Side-chain changes in a minibinder against S-adenosyl-L-methionine hydrolase

The target is S-adenosyl-L-methionine hydrolase from Pektosvirus.

Target sequence: MIHTKERANSFTVFVSACRADKADQAFTRTNELRAWLKEYPAHVGVCVEEVTGVYREAGARQATYEHTFKVVCEDTMQVQRVCRYATFVFEQDCILVVNSQTHTAFLMSLDDAGFKSEPLTGIMQPVDCFYGEAGTIDSKGQLWEVR

Starting binder sequence: SDLEILRIVLKHDPPIKLDRDGKRVGFVRDGDLVAKFIFDEDLRLRVVSVYEKRTDEVVIFFFN

This is the structural model for those sequences.
């Protein structure tokens, strides 16, 4: 039997290089992440779009908006490579991962105990307005949210 | 070597911030190395996780 790596397990990853406490570095950090994604697509996946990430933490009154890269990963190894780079190089707490087949989503993080996944309720879908904690505004202005 | 990596990153004294889980963390960059320092409640250094960009590898040091 020939083993093939099909797109059956592909993931869409949303990753930012931005931090609120380092807003003055947003342009430089974003350019660094863009360069990294262009250099290593076979290793980490293919960036297919740049979007606006919209995030509201529990207890926060206002959402934060961050330049965010939409990356199609072939498997969980590529997802983990993106998560590791974002965690260390850009000090990110987590990345958003969407299963391309089910559209279910989770937040992936990496700490000293290893990779962790926090499932989100619902599926990634187009919406008219945001109600939840995590979403995107795509390059055409369409809002997306895990609902 | 692991000892050389640790010596390099320990030269730095990064600012300490709280992460999403409430852990006290600091990040150090030195060339191809990025280290995440984790401190306890008394601000004693407990964990250093070092990422090497060239190899995409992590080595972790634990302190008492």
């Amino acid at each position: 039997m020939i083993h093939t790596k099909e797109r059956a397990n592909s993931f869409t990853v949303f990753v930012s290089a931005c931090r609120a406490d380092k807003a003055d570095q947003a342009f430089t950090r974003t350019n660094e992440l863009r360069a990294w994604l262009k250099e290593y697509p076979a290793h980490v996946g293919v960036c297919v779009e740049e979007v606006t990430g919209v995030y509201r933490e529990a207890g926060a009154r206002q959402a934060t908006y961050e330049h965010t890269f939409k990356v199609v990963c072939e498997d969980t190894m590529q997802v983990q490579r993106v998560c590791r780079y974002a965690t260390f190089v850009f000090e990110q707490d987590c990345i958003l991962v969407v299963n391309s087949q089910t559209h279910t989503a989770f937040l992936m993080s990496l700490d000293d105990a290893g990779f962790k996944s926090e499932p989100l309720t619902g599926i990634m879908q187009p919406v008219d307005c945001f109600y939840g904690e995590a979403g995107t505004i795509d390059s055409k202005g369409q809002l997306w949210e895990v609902r | 070597s692991d000892l050389e990596i640790l010596r390099i990153v320990l030269k730095h004294d990064p600012p300490i911030k709280l992460d999403r889980d409430g852990k006290r963390v600091g990040f150090v960059r030195d060339g191809d190395l990025v280290a995440k320092f984790i401190f306890d409640e008394d601000l004693r250094l407990r964990v250093v996780s070092v990422y090497e960009k060239r190899t995409d590898e992590v080595v972790i040091f634990f302190f008492n």

All structures here are computer models, and every effect on binding is predicted from them rather than measured.

Step 1. Is the binder's K53->L variant worse at binding than the starting design?

Result: Yes, it is predicted to be far worse. The binder's K53 sits in a loop and rests against Y85 and V89 on a target helix. Leucine might seem to suit these neighbours, but the variant cannot be placed reliably on the target. Lysine's charge or reach may matter here.

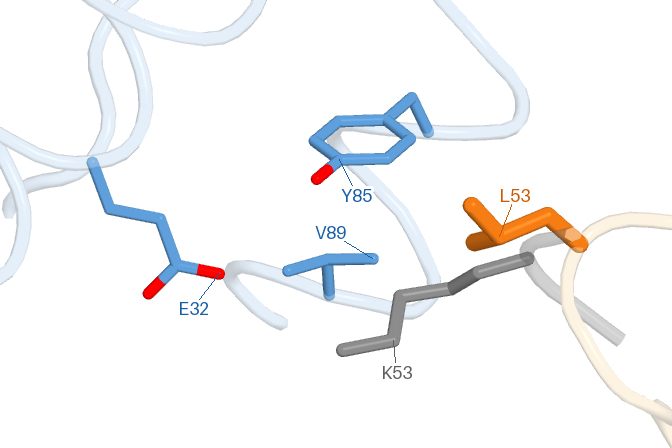
K53->L laid onto the earlier pose near target E32, Y85 and V89, with the old side chain gray, the new one orange and target residues blue. Each close-up shows one of several predicted models, with close polar atoms joined by dashes; the description keeps to bonds found in a majority of the models.

Step 2. R20->Y in the binder: good idea or bad idea for binding?

Result: Bad idea; predicted binding drops sharply. From its loop, binder R20 lies against target D93, makes a backbone hydrogen bond to it and forms a salt bridge with target E118. Tyrosine has no positive charge to offer this acidic patch, which may be why no dependable binding position emerges.

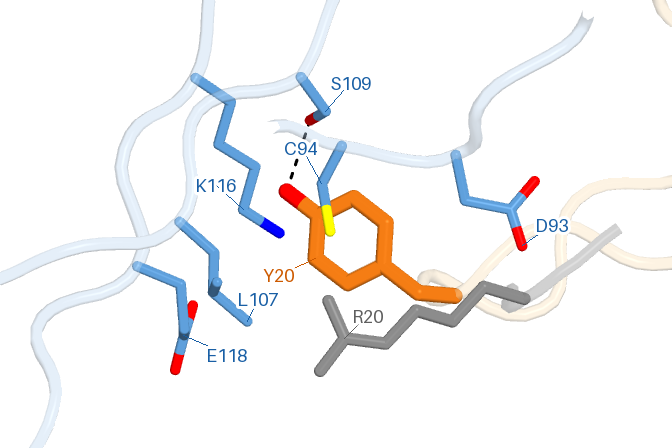
R20->Y with nearby target residues including D93, C94, K116 and E118.

Step 3. Is binding preserved, improved or reduced following the binder change F27->Y?

Result: Greatly reduced, in the prediction. Binder F27, on strand 2, presses against target E91. Tyrosine adds only a hydroxyl, yet the modelled complex becomes uncertain. The contacts do not explain so large an effect.

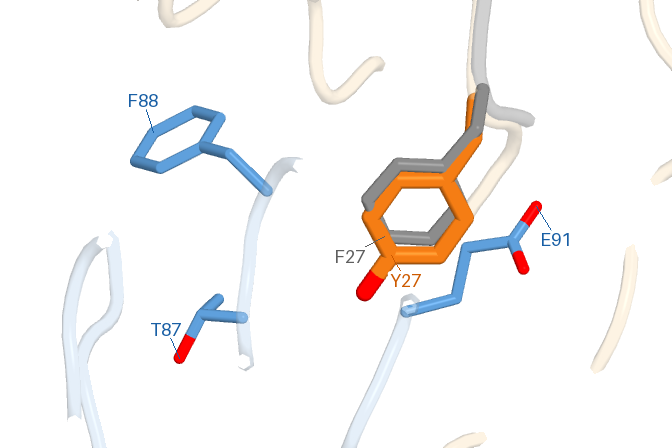
F27->Y beside target T87, F88 and E91.

Step 4. Is a binder carrying F27->H and V34->Y worse at binding than the starting design?

Result: Yes, it is computed to be much worse. Binder F27 meets target E91, while V34, on binder strand 3, meets target F88. The changes put a smaller, more polar ring at the first site and a much bulkier group at the second. No trustworthy arrangement results, and the two effects cannot be separated here.

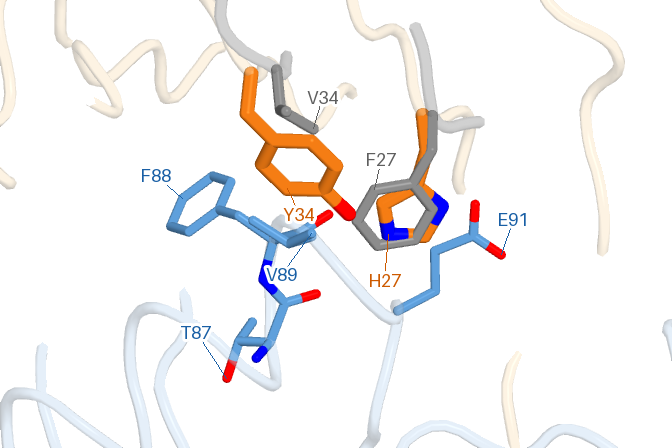
F27->H and V34->Y overlaid on the earlier pose, with target T87, F88, V89 and E91.

Step 5. How about F27->L in the binder: good idea or bad idea?

Result: Bad idea; expected affinity falls steeply. Leucine keeps the position hydrophobic, but the binder no longer has a well-defined place on the target. A branched side chain may be a poor substitute for a flat ring against target E91.

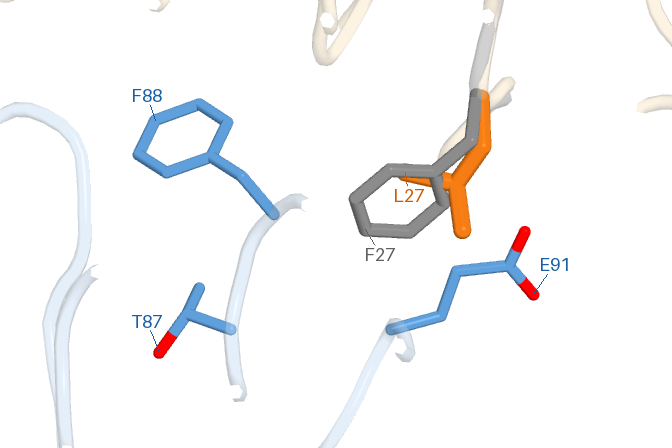
F27->L overlaid on the earlier pose, with target T87, F88 and E91.

Step 6. Is binding preserved, improved or reduced following Y51->F in the binder?

Result: Predicted binding is much reduced. Binder Y51, on strand 4, nestles among R84, Y85, F88 and V89 of the target helix. Without its hydroxyl, the binder's placement is unreliable. The polar tip may suit this partly charged surface, although no specific hydrogen bond accounts for the loss. The starting design remains the current lead.

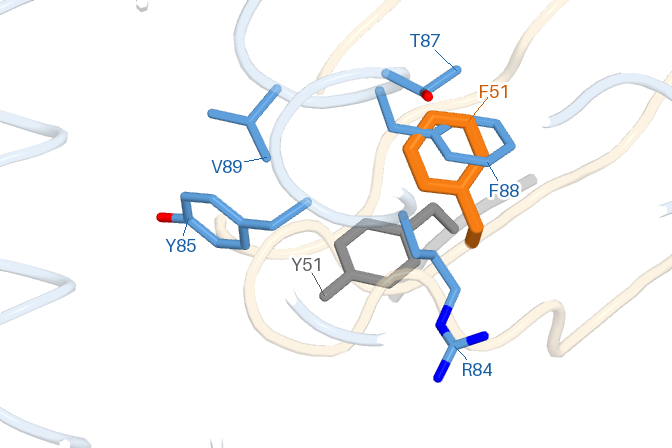
Y51->F overlaid on the earlier pose, with target residues including R84, Y85, F88 and V89.

Step 7. Is the binder's K17->R variant worse at binding than the current lead?

Result: No, it is predicted to be far better. On strand 1, binder K17 only grazes target D21. Arginine forms a salt bridge with target D93 and a hydrogen bond to the backbone of target E91, and lies against target R19 despite their like charges. A close approach between binder R29 and target R29 also disappears. Arginine's broad guanidinium group can serve several partners at once, which probably explains the gain. This variant becomes the current lead.

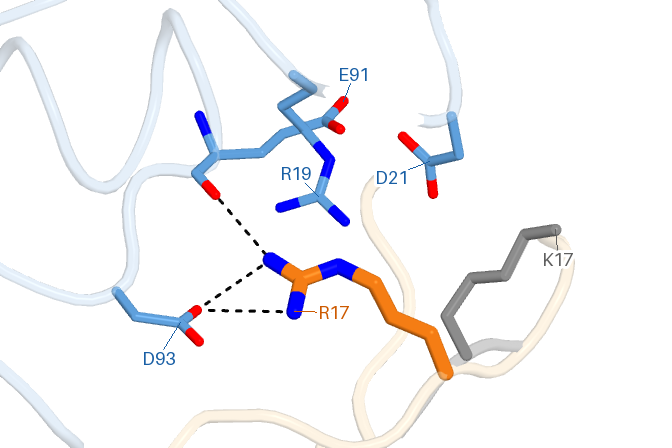
K17->R among target R19, D21, E91 and D93.

Step 8. S49->D in the binder: good idea or bad idea for binding?

Result: Bad idea; modelled binding weakens greatly. Serine and aspartate at this strand 4 position both touch target F88, but a carboxylate is probably costly to shield from water against an aromatic ring. The salt bridge from binder D21 to target K116 is lost too.

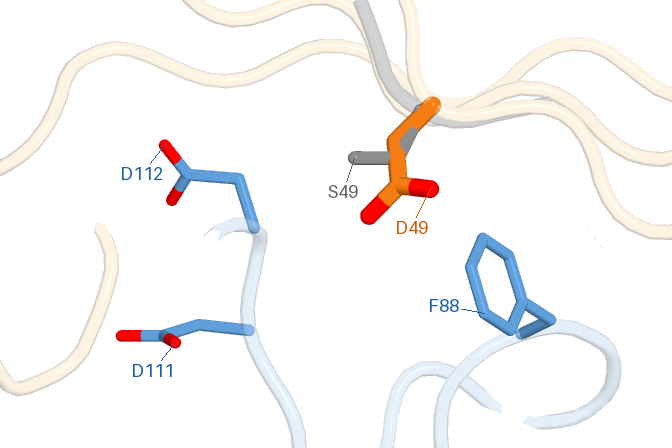
S49->D with target F88, D111 and D112.

Step 9. Does the binder change F27->D preserve, improve or reduce binding?

Result: It strongly reduces predicted binding. Aspartate still touches target E91, but sets a negative charge beside another where there was a neutral ring. The likely repulsion seems to outweigh new contacts from binder V34 to target V89 and from binder K36 to target T87.

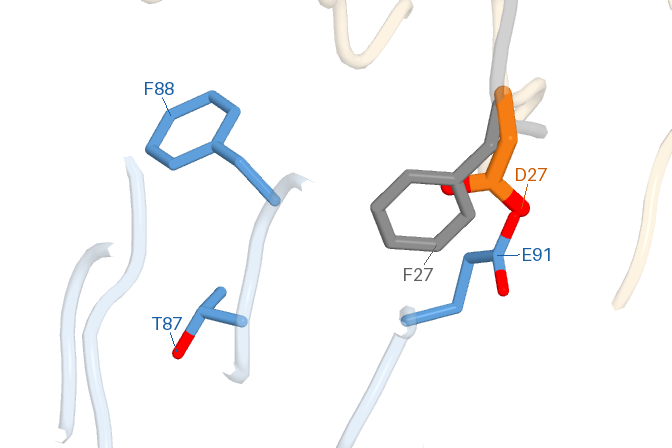
F27->D beside target T87, F88 and E91.

Step 10. Is a binder with F27->H alone worse at binding than the current lead?

Result: Yes, far worse by prediction. Even with binder R17 present and V34 intact, histidine gives no convincing complex. Its smaller, polar ring may fail to reproduce phenylalanine's fit against target E91.

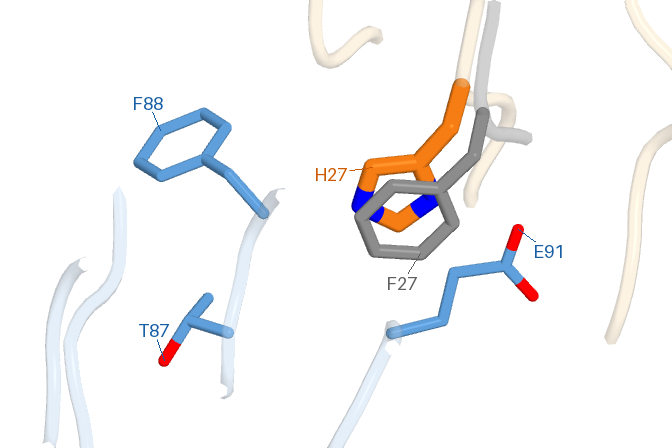
F27->H overlaid on the earlier pose, with target T87, F88 and E91.

Step 11. Take V34->F in the binder: good idea or bad idea?

Result: Good idea; predicted affinity rises. Valine reaches only target F88, whereas phenylalanine covers V89 as well. Broader hydrophobic contact with the helix plausibly outweighs what is given up at target V89: a hydrogen bond from binder R29 to its backbone, and contact with binder K53. F34 joins R17 in the current lead.

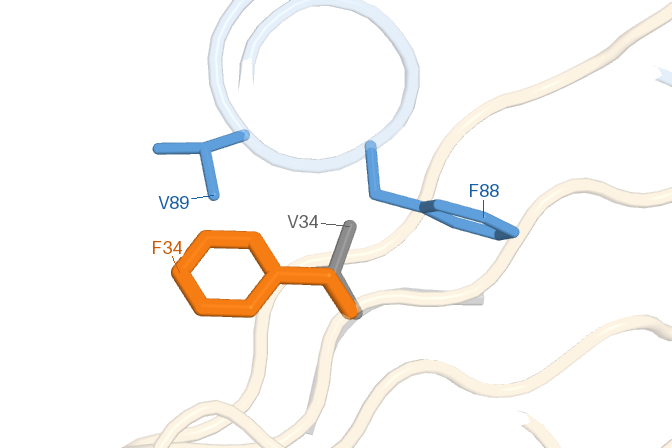
V34->F next to target F88 and V89.

Step 12. Is binding preserved, improved or reduced following D13->K in the binder?

Result: Preserved, according to the prediction. Neither side chain at this loop position makes lasting contact with the target, which probably explains why reversing the charge matters so little. The current lead keeps D13.

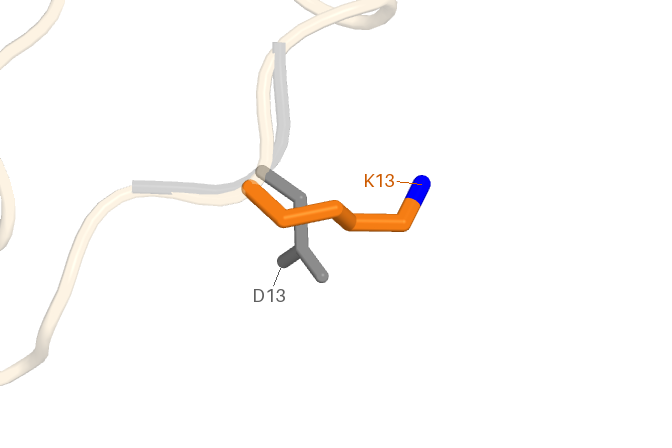
D13->K, with no target residue near enough to be drawn.

Step 13. Is the binder's F27->Y variant, now built on the current lead, worse at binding than that lead?

Result: No, their predicted binding is comparable. Tyrosine rests on target E91 just as phenylalanine does. The same change is very costly in step 3, so the interface with binder R17 and F34 may be more forgiving of an added hydroxyl. With no clear gain, F27 stays.

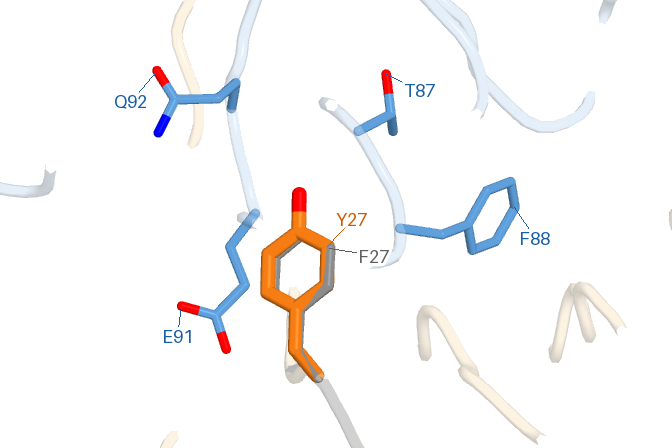
F27->Y with target T87, F88, E91 and Q92.

Step 14. I5->K together with I60->T in the binder: good idea or bad idea?

Result: Good idea; computed binding improves. Binder position 5, on helix 1, has no stable target contact before or after. On strand 5, binder I60 touches target D112 and threonine does not, while binder K36 gains a hydrogen bond to the backbone of target L110. Removing a greasy group from beside a carboxylate may help, as may extra positive charge, but neither change is tested alone. Both enter the current lead.

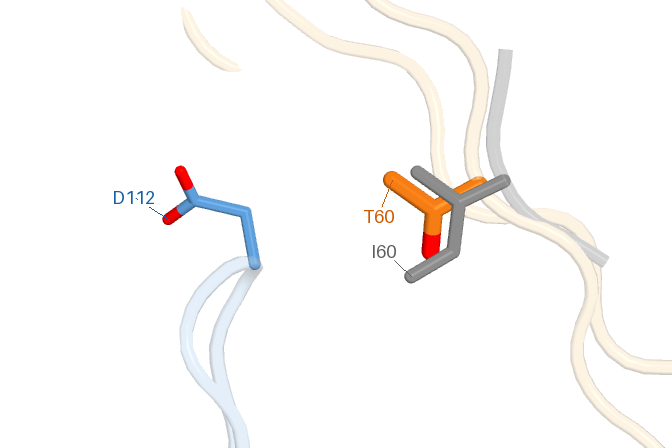
I60->T near target D112.

Step 15. Is binding preserved, improved or reduced following the binder changes R17->Q and V47->K?

Result: Sharply reduced, in the model. Glutamine at binder position 17 merely brushes target R19, giving up the bonds to target D93 and E91. On strand 4, binder K47 keeps valine's contact with target D112 and adds a salt bridge to it. However, binder K23 loses its own bridge to that residue, and binder K36 loses its bond to target L110. Step 7 makes the missing arginine a likely cause, though V47->K may contribute.

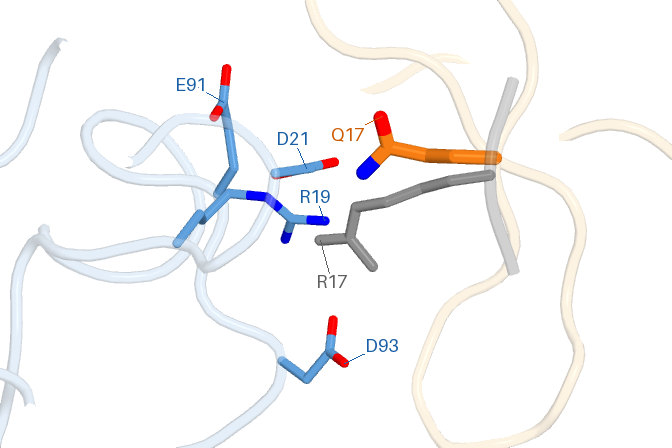
R17->Q among target R19, D21, E91 and D93.

Step 16. Is a binder with F34->W and Y51->W worse at binding than the current lead?

Result: Yes, it is expected to bind far less well. Each tryptophan touches the same target helix residues as its predecessor, but binder K36 and S49 come away from target F88, and binder R29 loses a salt bridge with target E32. Binder D21 also nears the like-charged target E118. New contacts from binder R20 to target C94 and binder F27 to target T87 do not compensate. The larger rings may push their neighbours out of position.

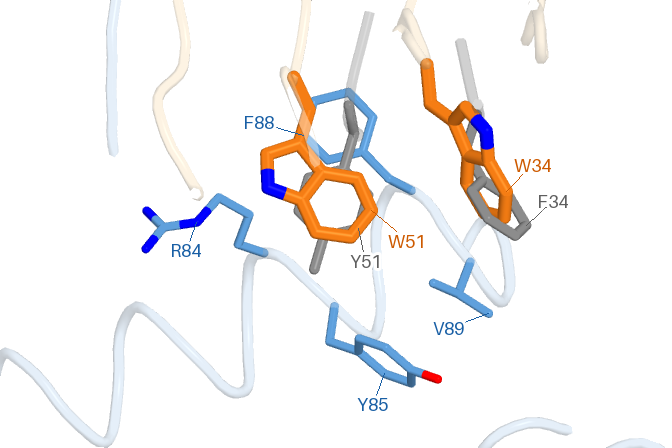
F34->W and Y51->W with target R84, Y85, F88 and V89.

Step 17. F34->W paired with Y51->L in the binder: good idea or bad idea?

Result: Bad idea; predicted binding falls a long way. Binder W34 still covers target F88 and V89, but L51 reaches only target F88, letting go of R84, Y85 and V89. Binder K53 also loses its salt bridge with target E32 and its hydrogen bond to target Y85. Leucine looks too small to span the site, although the tryptophan may share the blame.

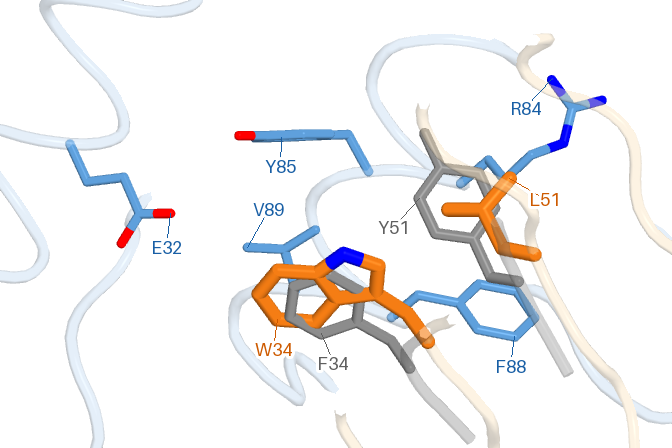
F34->W and Y51->L with target E32, R84, Y85, F88 and V89.

Step 18. Is binding preserved, improved or reduced following Y51->W alone in the binder?

Result: Predicted binding is reduced. Tryptophan keeps tyrosine's partners on the target helix, and binder F27 gains contact with target T87. Yet binder K53 loses its bonds to target E32 and Y85, and binder V58 leaves target R84, suggesting crowding. The drop is smaller than in step 16, so F34->W appears to add a cost, at least alongside W51.

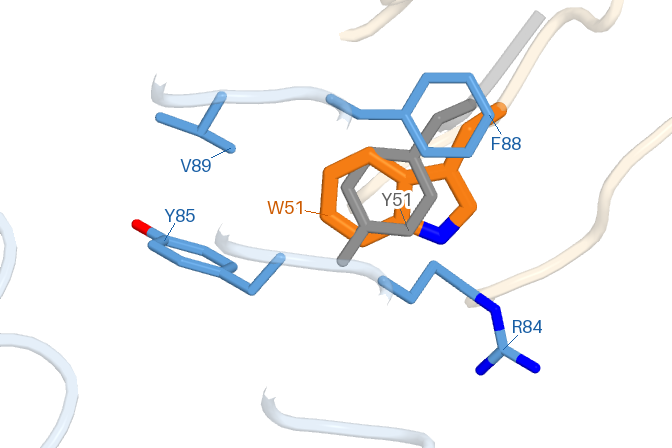
Y51->W with target R84, Y85, F88 and V89.

Step 19. Is the binder's K23->R variant worse at binding than the current lead?

Result: No, they are predicted to be comparable. From strand 2, either side chain forms salt bridges with target D111 and D112. Arginine avoids lysine's close approach to target K116, with no evident benefit. Positive charge seems to be what counts, and the current lead keeps K23.

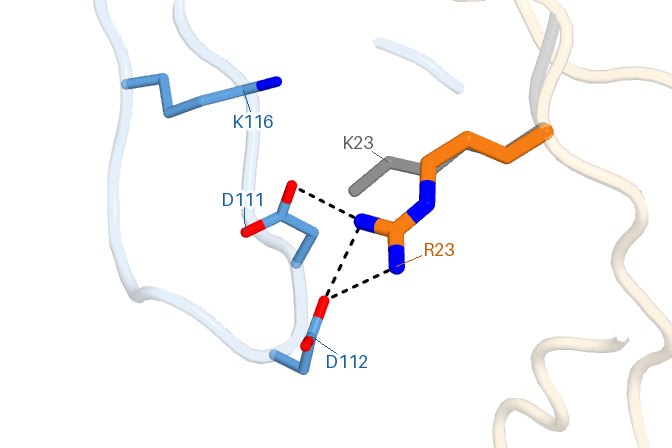
K23->R with target D111, D112 and K116.

The best design overall carries I5->K, K17->R, V34->F and I60->T. It is predicted to bind far better than the start, and its interface is modelled with confidence.

Final binder sequence: SDLEKLRIVLKHDPPIRLDRDGKRVGFVRDGDLFAKFIFDEDLRLRVVSVYEKRTDEVVTFFFN

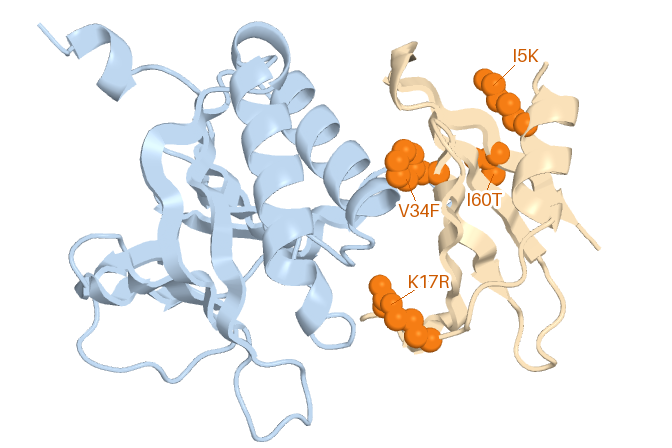
The whole final complex, with the target pale blue, the binder pale orange and side chains that differ from the start as orange spheres.

Against the target helix bearing R84, Y85, F88 and V89, the predictions favor aromatic rings of moderate size: tyrosine at binder position 51 and phenylalanine at 34, flanked by a small, neutral S49 and by K53. Against target E91, they favor phenylalanine at binder position 27, with tyrosine tolerated only in the design already carrying R17 and F34.

At the target's acidic patches, the predictions favor positive side chains. Arginine suits binder positions 17 and 20, where both engage target D93 and the latter also bridges to target E118 and E133. Either lysine or arginine serves at binder position 23, opposite target D111 and D112. The changes to avoid are those that put a negative charge beside target F88 or E91, shrink the side chain at binder position 27, replace binder Y51, crowd the target helix with tryptophan, or take the charge from binder R17, R20 or K53.